Working through a minibinder against a YjbQ family protein from Thermoprotei

The surface that this binder covers is mixed in character. Two target helices offer mostly charged side chains, basic and acidic close together, while nearby strands and loops add acids, aromatic rings and a few small apolar patches. The target is a YjbQ family protein from Thermoprotei, and the binder is a 78-residue minibinder. Every structure and every binding verdict here is computed, resting on the score of a modelled interface; nothing has been measured.

Target sequence: MIAELTVISRGRGVYDLTSKVERLIRSVEAERGVVLLYSLDPLCRLITIEYDADLVNDLLMLIKGLKAKNPYVVASIFQPSLLLPFKEGLLLGAFQQVCLLDLNERGGERRVIAEVLA
Starting binder sequence: SGEVDEELVEFLRITPEKLKKSRGDRKKLRKFVKENPDEEIDELYNYLMAGDVTEENVEELAEKYAKAAKAIKKLLAQ

The predicted pose of the binder on its target:
């Protein structure tokens, strides 16, 4: 099953997708499987991190401190996709959320392809 | 309207810091967002959890997300 998840971005930042992904997995009614997530926007990447203000701010400050100025170069060091196992829910590391890293300056809708392989 | 719900503004102003300090509140809020599919709840959740509430935007957030903010306020008061 393939679907499109929409994230409403306010611009450069980190956005937690975990609930959207888990709702999608629940709709398939499968006990277990994998989900593929792929970000369609080249300046949006997919990461796992604890979604909390201190960690998000530290990540964004780390990125801001990079010497590379071209946002497409910066984006290239992060993954455009994640393949995540699930069993009744996502099997994430301790305290981890699935997040979109958005390097665009302007807000707008971001699209993430999700394919459930169950 | 040109009237602002000051209790809701104050709630939004202080809540990011409270969420930073309470893993239990963060977990409670994440569960609520998962169980209540709603774009405004999801958007406000992202502002609160990422700490993106500022003096420049808090009144706008209180107006735009009033229903979501009231629901989250009730949740976190428990």
């Amino acid at each position: 099953m393939i679907a499109e998840l929409t994230v409403i971005s306010r611009g450069r930042g980190v956005y937690d997708l975990t609930s959207k992904v888990e709702r999608l997995i629940r709709s398939v009614e499968a006990e277990r499987g994998v989900v593929l997530l792929y970000s369609l926007d080249p300046l949006c990447r997919l990461i796992t991190i604890e979604y909390d203000a201190d960690l998000v701010n530290d990540l964004l400050m780390l990125i801001k401190g990079l010497k590379a100025k071209n946002p497409y170069v910066v984006a290239s060091i992060f993954q455009p996709s994640l393949l995540l196992p699930f069993k009744e829910g996502l099997l994430l590391g301790a305290f981890q959320q699935v997040c979109l890293l958005d390097l665009n300056e302007r807000g707008g809708e971001r699209r993430v392809i999700a394919e459930v392989l169950a | 309207s040109g009237e602002v719900d000051e209790e809701l503004v104050e709630f939004l102003r202080i809540t990011p810091e409270k969420l930073k300090k309470s893993r239990g509140d963060r977990k409670k809020l994440r569960k609520f967002v998962k169980e209540n599919p709603d774009e405004e709840i999801d958007e406000l959740y992202n502002y609160l959890m990422a700490g993106d509430v500022t003096e420049e935007n808090v009144e706008e957030l209180a107006e735009k997300y009033a229903k979501a903010a009231k629901a989250i306020k009730k949740l976190l008061a428990q």

In the starting model, the binder's helix 3 lies over target Arg10, Asp16 and Tyr51, while its helices 1 and 2 reach target Glu22, Glu50, Ala53, Asp54, Phe95 and Gln97. Each mutant below changes the working design, which is replaced only when a mutant is predicted to bind better.

Take p.Glu17Lys with p.Tyr45Glu. Binder Glu17, on helix 1, has no steady target contact; Tyr45, on helix 3, hydrogen-bonds to target Asp16 and packs on Asp16 and Tyr51. Is predicted binding lower or higher after these edits? Much lower, so the working design stays. The model finds no reliable placement for either new side chain. A likely factor is that Glu45 brings negative charge towards Asp16, though the pair is not separated.

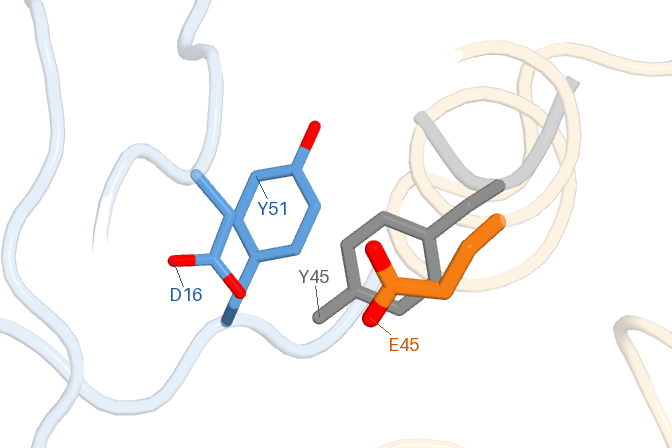
Close-up of p.Tyr45Glu near target Asp16 and Tyr51, with the old side chain gray, the new one orange and the target blue. Here and below, any dashes link polar atoms that lie close in one sampled model; the text follows the consensus of the predictions, so the two can differ.

Next come p.Tyr47His and p.Asp52Pro. Both old residues pack on target Arg10, Tyr47 from helix 3 and Asp52 from the following loop, where it also forms a salt bridge. Do these edits make a better or a worse binder? A worse one, by prediction, and the working design is kept. His47 packs on Arg10 and hydrogen-bonds to it, but Pro52 makes only slight contact, and Asn46 loses its backbone bonds to Arg10 and Tyr51. Proline cannot replace aspartate's charge, which probably matters here, although the edits came together.

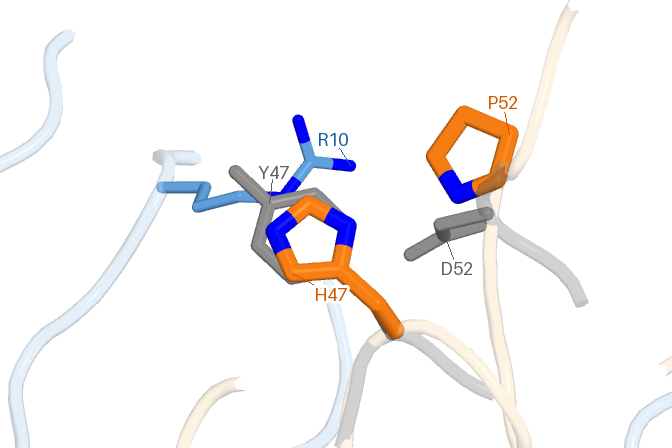
Close-up of p.Tyr47His and p.Asp52Pro near target Arg10.

Now p.Arg23Tyr and p.Asn46Tyr. Binder Arg23, on helix 2, packs on target Phe95. Asn46, on helix 3, packs on target Tyr15 and Tyr51, hydrogen-bonds through its side chain to Tyr51 and the backbone of Asp16, and bonds through its own backbone to Arg10 and Tyr51. Is this mutant an upgrade for predicted binding? No, it is a steep downgrade, and it is set aside. Neither tyrosine gets a dependable pose. Tyrosine is much larger than asparagine and may not fit at 46, but the pair leaves the blame shared.

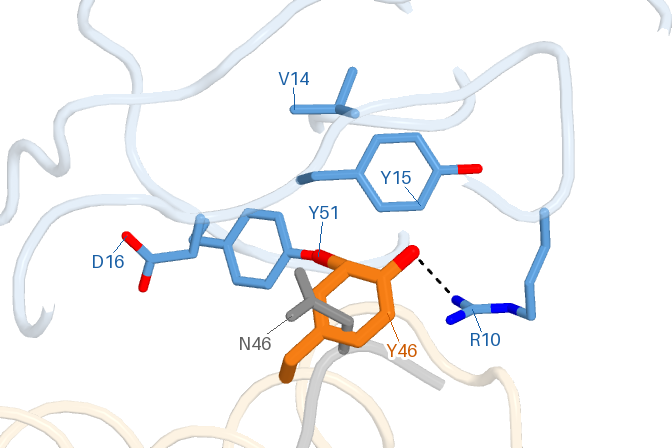
Close-up of p.Asn46Tyr near target Arg10, Val14, Tyr15, Asp16 and Tyr51.

Consider p.Pro37Glu with p.Met49Phe. Pro37, in a loop, packs on target Arg23; Met49, on helix 3, packs on target Tyr51 and shares a backbone-to-backbone hydrogen bond with Ala53. What is the predicted binding outcome? A reduction, so the working design is unchanged. The new side chains are not placed with confidence, so the contacts cannot say which edit is responsible.

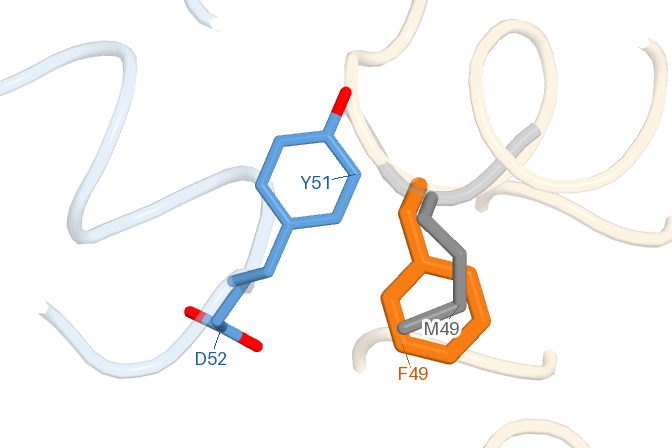
Close-up of p.Met49Phe near target Tyr51 and Asp52.

Try p.Arg23Met alone, at the helix 2 position that packs on target Phe95. Is predicted binding preserved? Yes, essentially, though without a gain that would replace the working design. Met23 still packs on Phe95, while Asn46 loses its backbone bond to Tyr51. Methionine is apolar and long enough to keep the ring covered, which may be why the arginine's charge is not missed.

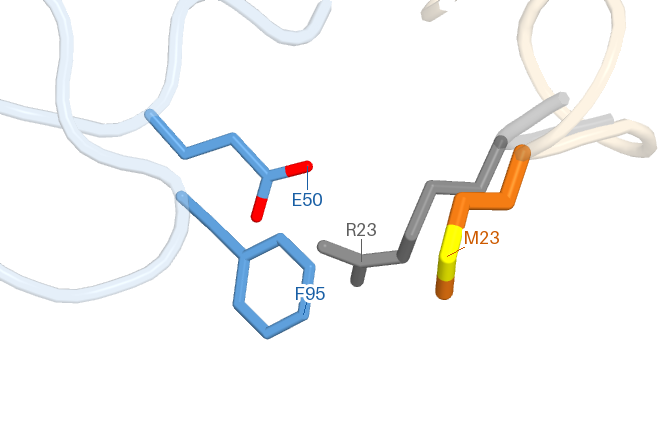
Close-up of p.Arg23Met near target Glu50 and Phe95.

What about p.Tyr65Phe? Tyr65 is on helix 4 and has no steady contact with the target. Is it correct to say that this mutant is predicted to outperform the working design? Incorrect; it underperforms and is not carried forward. Phe65 does not touch the target either, and the one listed loss is Lys34's packing on target Glu22. The contacts do not really explain the result.

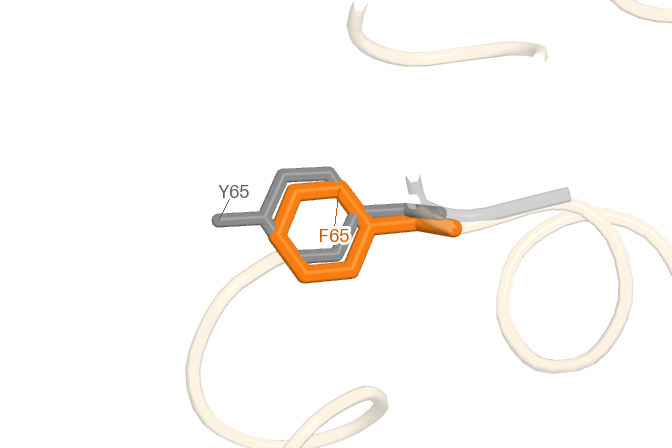
Close-up of p.Tyr65Phe, with no target residue close enough to be drawn.

Then p.Arg30Ile, on helix 2. Arg30 hydrogen-bonds to the backbone of target Tyr51 and to Gln97, and packs on Gln97. Does predicted binding go down or up? Neither; it is about the same, and the working design stays. Ile30 keeps only the packing on Gln97. Binder Arg26 now packs on target Asp52, but Asn46 loses its packing on Tyr15 and its backbone bond to Tyr51. Isoleucine's apolar bulk perhaps makes up for the lost hydrogen bonds.

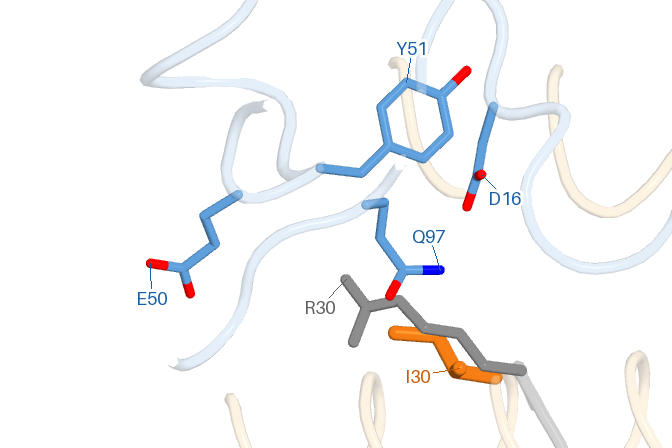
Close-up of p.Arg30Ile near target Asp16, Glu50, Tyr51 and Gln97.

On helix 1, p.Lys20Ile replaces a lysine that packs on target Ala53 and forms a salt bridge with Asp54. Is the result a better or a worse binder? Neither; it is predicted to be comparable, and the working design remains. Ile20 packs on both Ala53 and Asp54. Apolar contact with the alanine may offset the lost charge pairing.

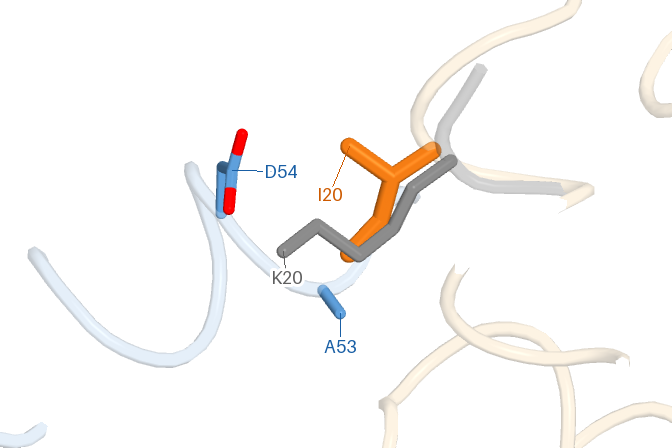
Close-up of p.Lys20Ile near target Ala53 and Asp54.

Here p.Met49Phe is tested by itself, with Met49 packing on target Tyr51 and bonded through its backbone to Ala53. Is it an upgrade? No, the prediction is a downgrade, and the edit is dropped. Phe49 keeps both contacts, but nearby Glu43 loses its packing on target Ile8, and Asn46 loses its packing on Tyr15 and its backbone bond to Arg10. The bulkier, stiffer ring may disturb its neighbours.

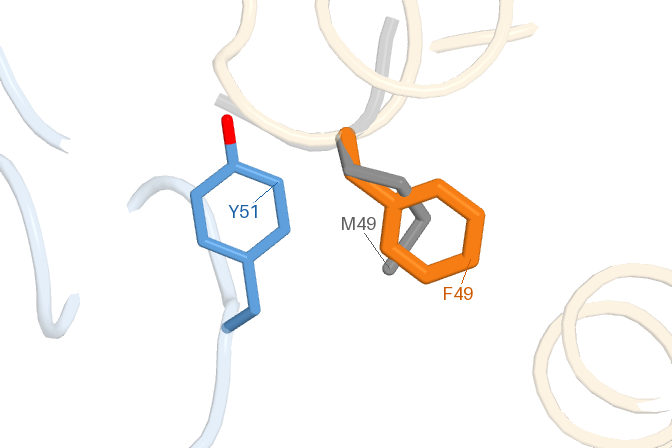
Close-up of p.Met49Phe near target Tyr51.

Look at p.Tyr45Ala with p.Asn46Asp, two helix 3 neighbours that both hydrogen-bond to target Asp16 and pack on Tyr51. What is the predicted outcome? A large reduction, leaving the working design in place. No trustworthy pose emerges for either residue. Alanine has no hydroxyl or ring, and aspartate adds negative charge near Asp16; either could hurt, and the test does not separate them.

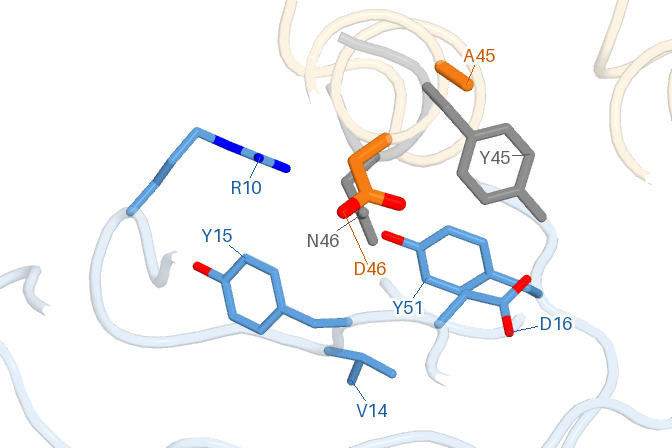
Close-up of p.Tyr45Ala and p.Asn46Asp near target Arg10, Val14, Tyr15, Asp16 and Tyr51.

The next mutant joins p.Arg30Ala and p.Pro37Gln. Arg30 bonds to the backbone of target Tyr51 and to Gln97, on which it also packs; Pro37 packs on target Arg23. Is predicted binding preserved? No, it is reduced, and the working design holds. Neither replacement is modelled reliably. Alanine is too small to supply the reach of arginine or the bulk of isoleucine, a possible cause, but Gln37 may contribute.

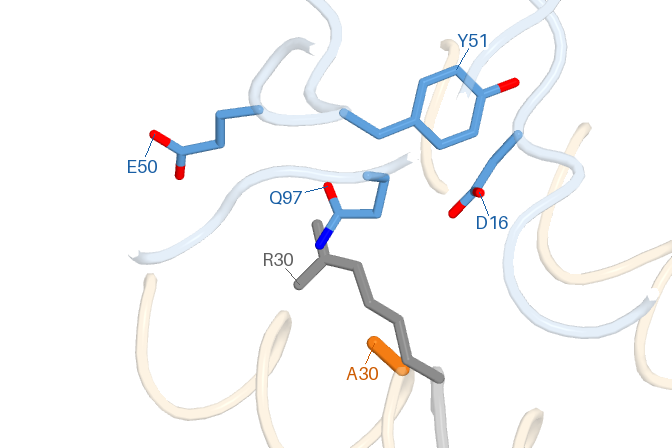
Close-up of p.Arg30Ala near target Asp16, Glu50, Tyr51 and Gln97.

Now p.Glu43Arg and p.Asn46Phe, both on helix 3. Glu43 packs on target Ile8, and Asn46 makes its hydrogen bonds and packing around Asp16 and Tyr51. Does this mutant outperform the working design in the prediction? It does not; it falls far short and is discarded. The new side chains have no reliable pose. Phenylalanine cannot make asparagine's side-chain hydrogen bonds, a plausible part of the loss, with Arg43's share unknown.

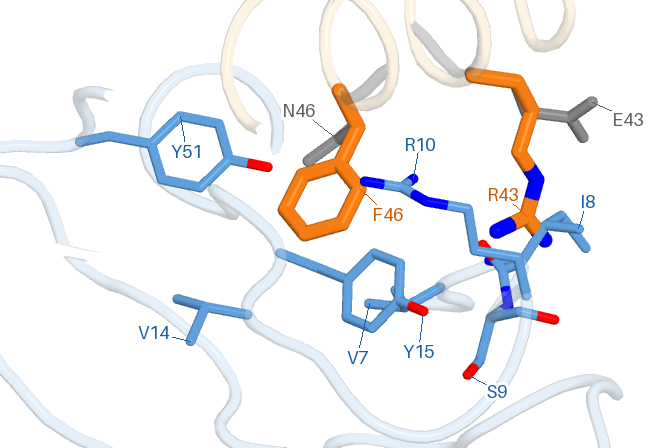
Close-up of p.Glu43Arg and p.Asn46Phe, laid onto the earlier design's pose, near target Ile8, Arg10, Tyr15 and Tyr51.

Consider p.Asp42Glu, where helix 3's Asp42 forms a salt bridge with target Lys20. Is predicted binding lower or higher? Neither, in essence, so the working design is retained. Glu42 bridges target Lys20 and Arg23, but Glu39 loses its bridge to Lys20, Val33 its backbone bond to Arg23, and Lys34 its packing on Glu22. The added bridge seems to be offset by these losses.

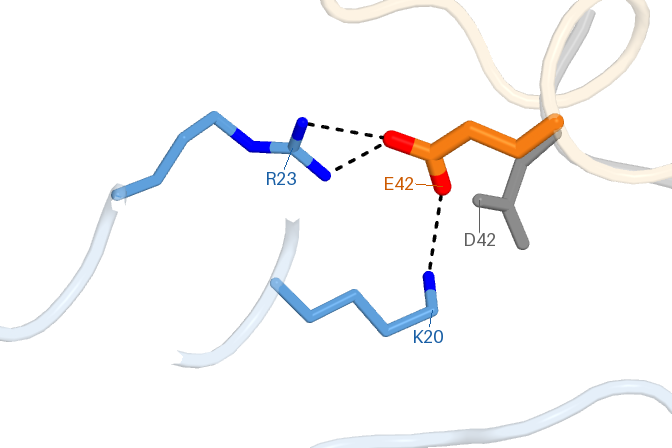
Close-up of p.Asp42Glu near target Lys20 and Arg23.

On helix 2, p.Lys34Leu removes a lysine that packs on target Glu22 and forms a salt bridge with it. Does this give a better or a worse binder? A much better one, by prediction, and it becomes the working design. Leu34 packs on target Ser19 and Arg26, and its backbone bonds to Arg23. Arg26 of the binder gains packing on Asp52, while Ala50 loses its packing on Tyr51. With target arginines so close, shedding a positive charge may be worth more than the bridge to Glu22.

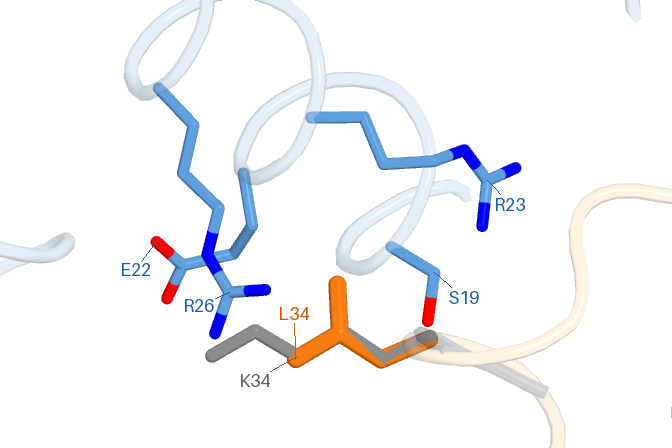
Close-up of p.Lys34Leu near target Ser19, Glu22, Arg23 and Arg26.

With Leu34 in place, p.Tyr45Phe removes only the hydroxyl from the tyrosine that bonds to target Asp16 and packs on Asp16 and Tyr51. Is it an upgrade? No, it is a predicted downgrade, and the Leu34 design stands. Phe45 packs on Asp16 alone. Arg30 gains a salt bridge with Asp16 and Asp42 one with target Arg23, but binder Arg23 loses its bridge to Glu50 and Arg26 its packing on Asp52. Losing the hydroxyl's hydrogen bond is the likeliest cause.

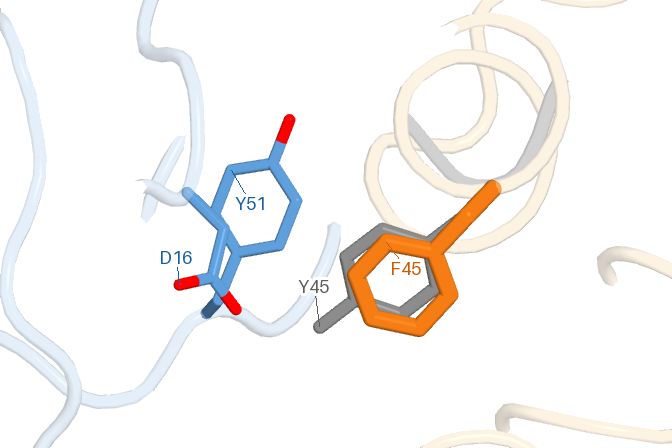
Close-up of p.Tyr45Phe near target Asp16 and Tyr51.

Last, p.Glu43Gln and p.Asn46Gln are added to the Leu34 design. Glu43 packs on target Ile8; Asn46 hydrogen-bonds to Tyr51 and the backbone of Asp16, packs on Tyr15 and Tyr51, and bonds through its backbone to Arg10. What is the predicted outcome? An improvement, and both edits are carried forward. Gln43 still packs on Ile8. Gln46 keeps both side-chain hydrogen bonds and packs on Asp16 and Tyr51, but loses the contacts with Tyr15 and Arg10; binder Arg26 also loses its packing on Asp52. Glutamine is uncharged and polar like asparagine, which may be why position 46 tolerates it. Which edit brings the gain is unresolved.

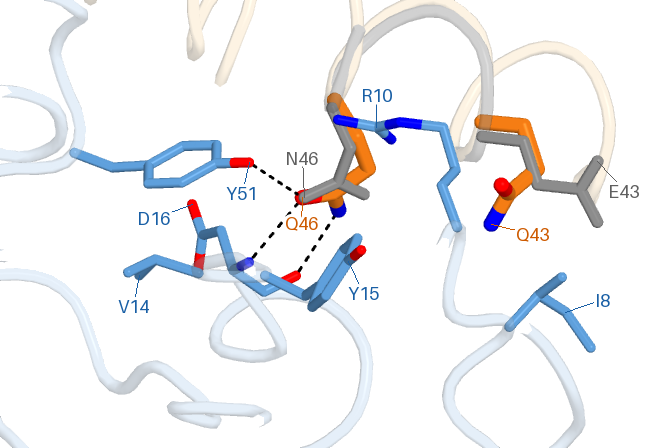
Close-up of p.Glu43Gln and p.Asn46Gln near target Ile8, Arg10, Tyr15, Asp16 and Tyr51.

The best design overall therefore carries p.Lys34Leu, p.Glu43Gln and p.Asn46Gln, and is predicted to bind far better than the start.

Final binder sequence: SGEVDEELVEFLRITPEKLKKSRGDRKKLRKFVLENPDEEIDQLYQYLMAGDVTEENVEELAEKYAKAAKAIKKLLAQ

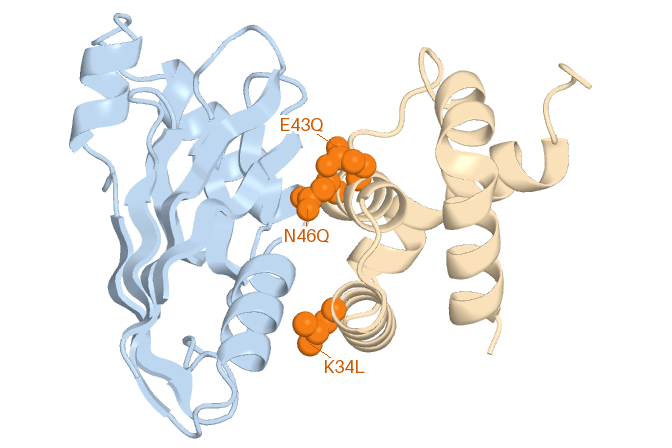
The whole final complex, with the target pale blue, the binder pale orange and the side chains that differ from the start shown as orange spheres.

What does this target want from a binder? The predictions favor a helix 3 centred on target Asp16 and Tyr51. Position 45 should be tyrosine, since removing its hydroxyl alone costs binding. Position 46 appears to want an uncharged polar side chain of modest size: asparagine and glutamine serve, while tyrosine, aspartate and phenylalanine appear only in failing pairs. Position 49 favors methionine over phenylalanine. Position 34, beside target arginines, clearly prefers leucine to lysine. Positions 20, 23 and 30 are more forgiving, accepting isoleucine, methionine and isoleucine in turn, so apolar bulk can stand in for charge there; alanine at 30 is doubtful. Either acid works at 42, facing target Lys20. Keeping Asp52 near target Arg10 looks prudent, though its loss was tested only alongside a change at 47. Above all, avoid placing negative charge near Asp16, and keep Tyr65 even though it touches nothing on the target.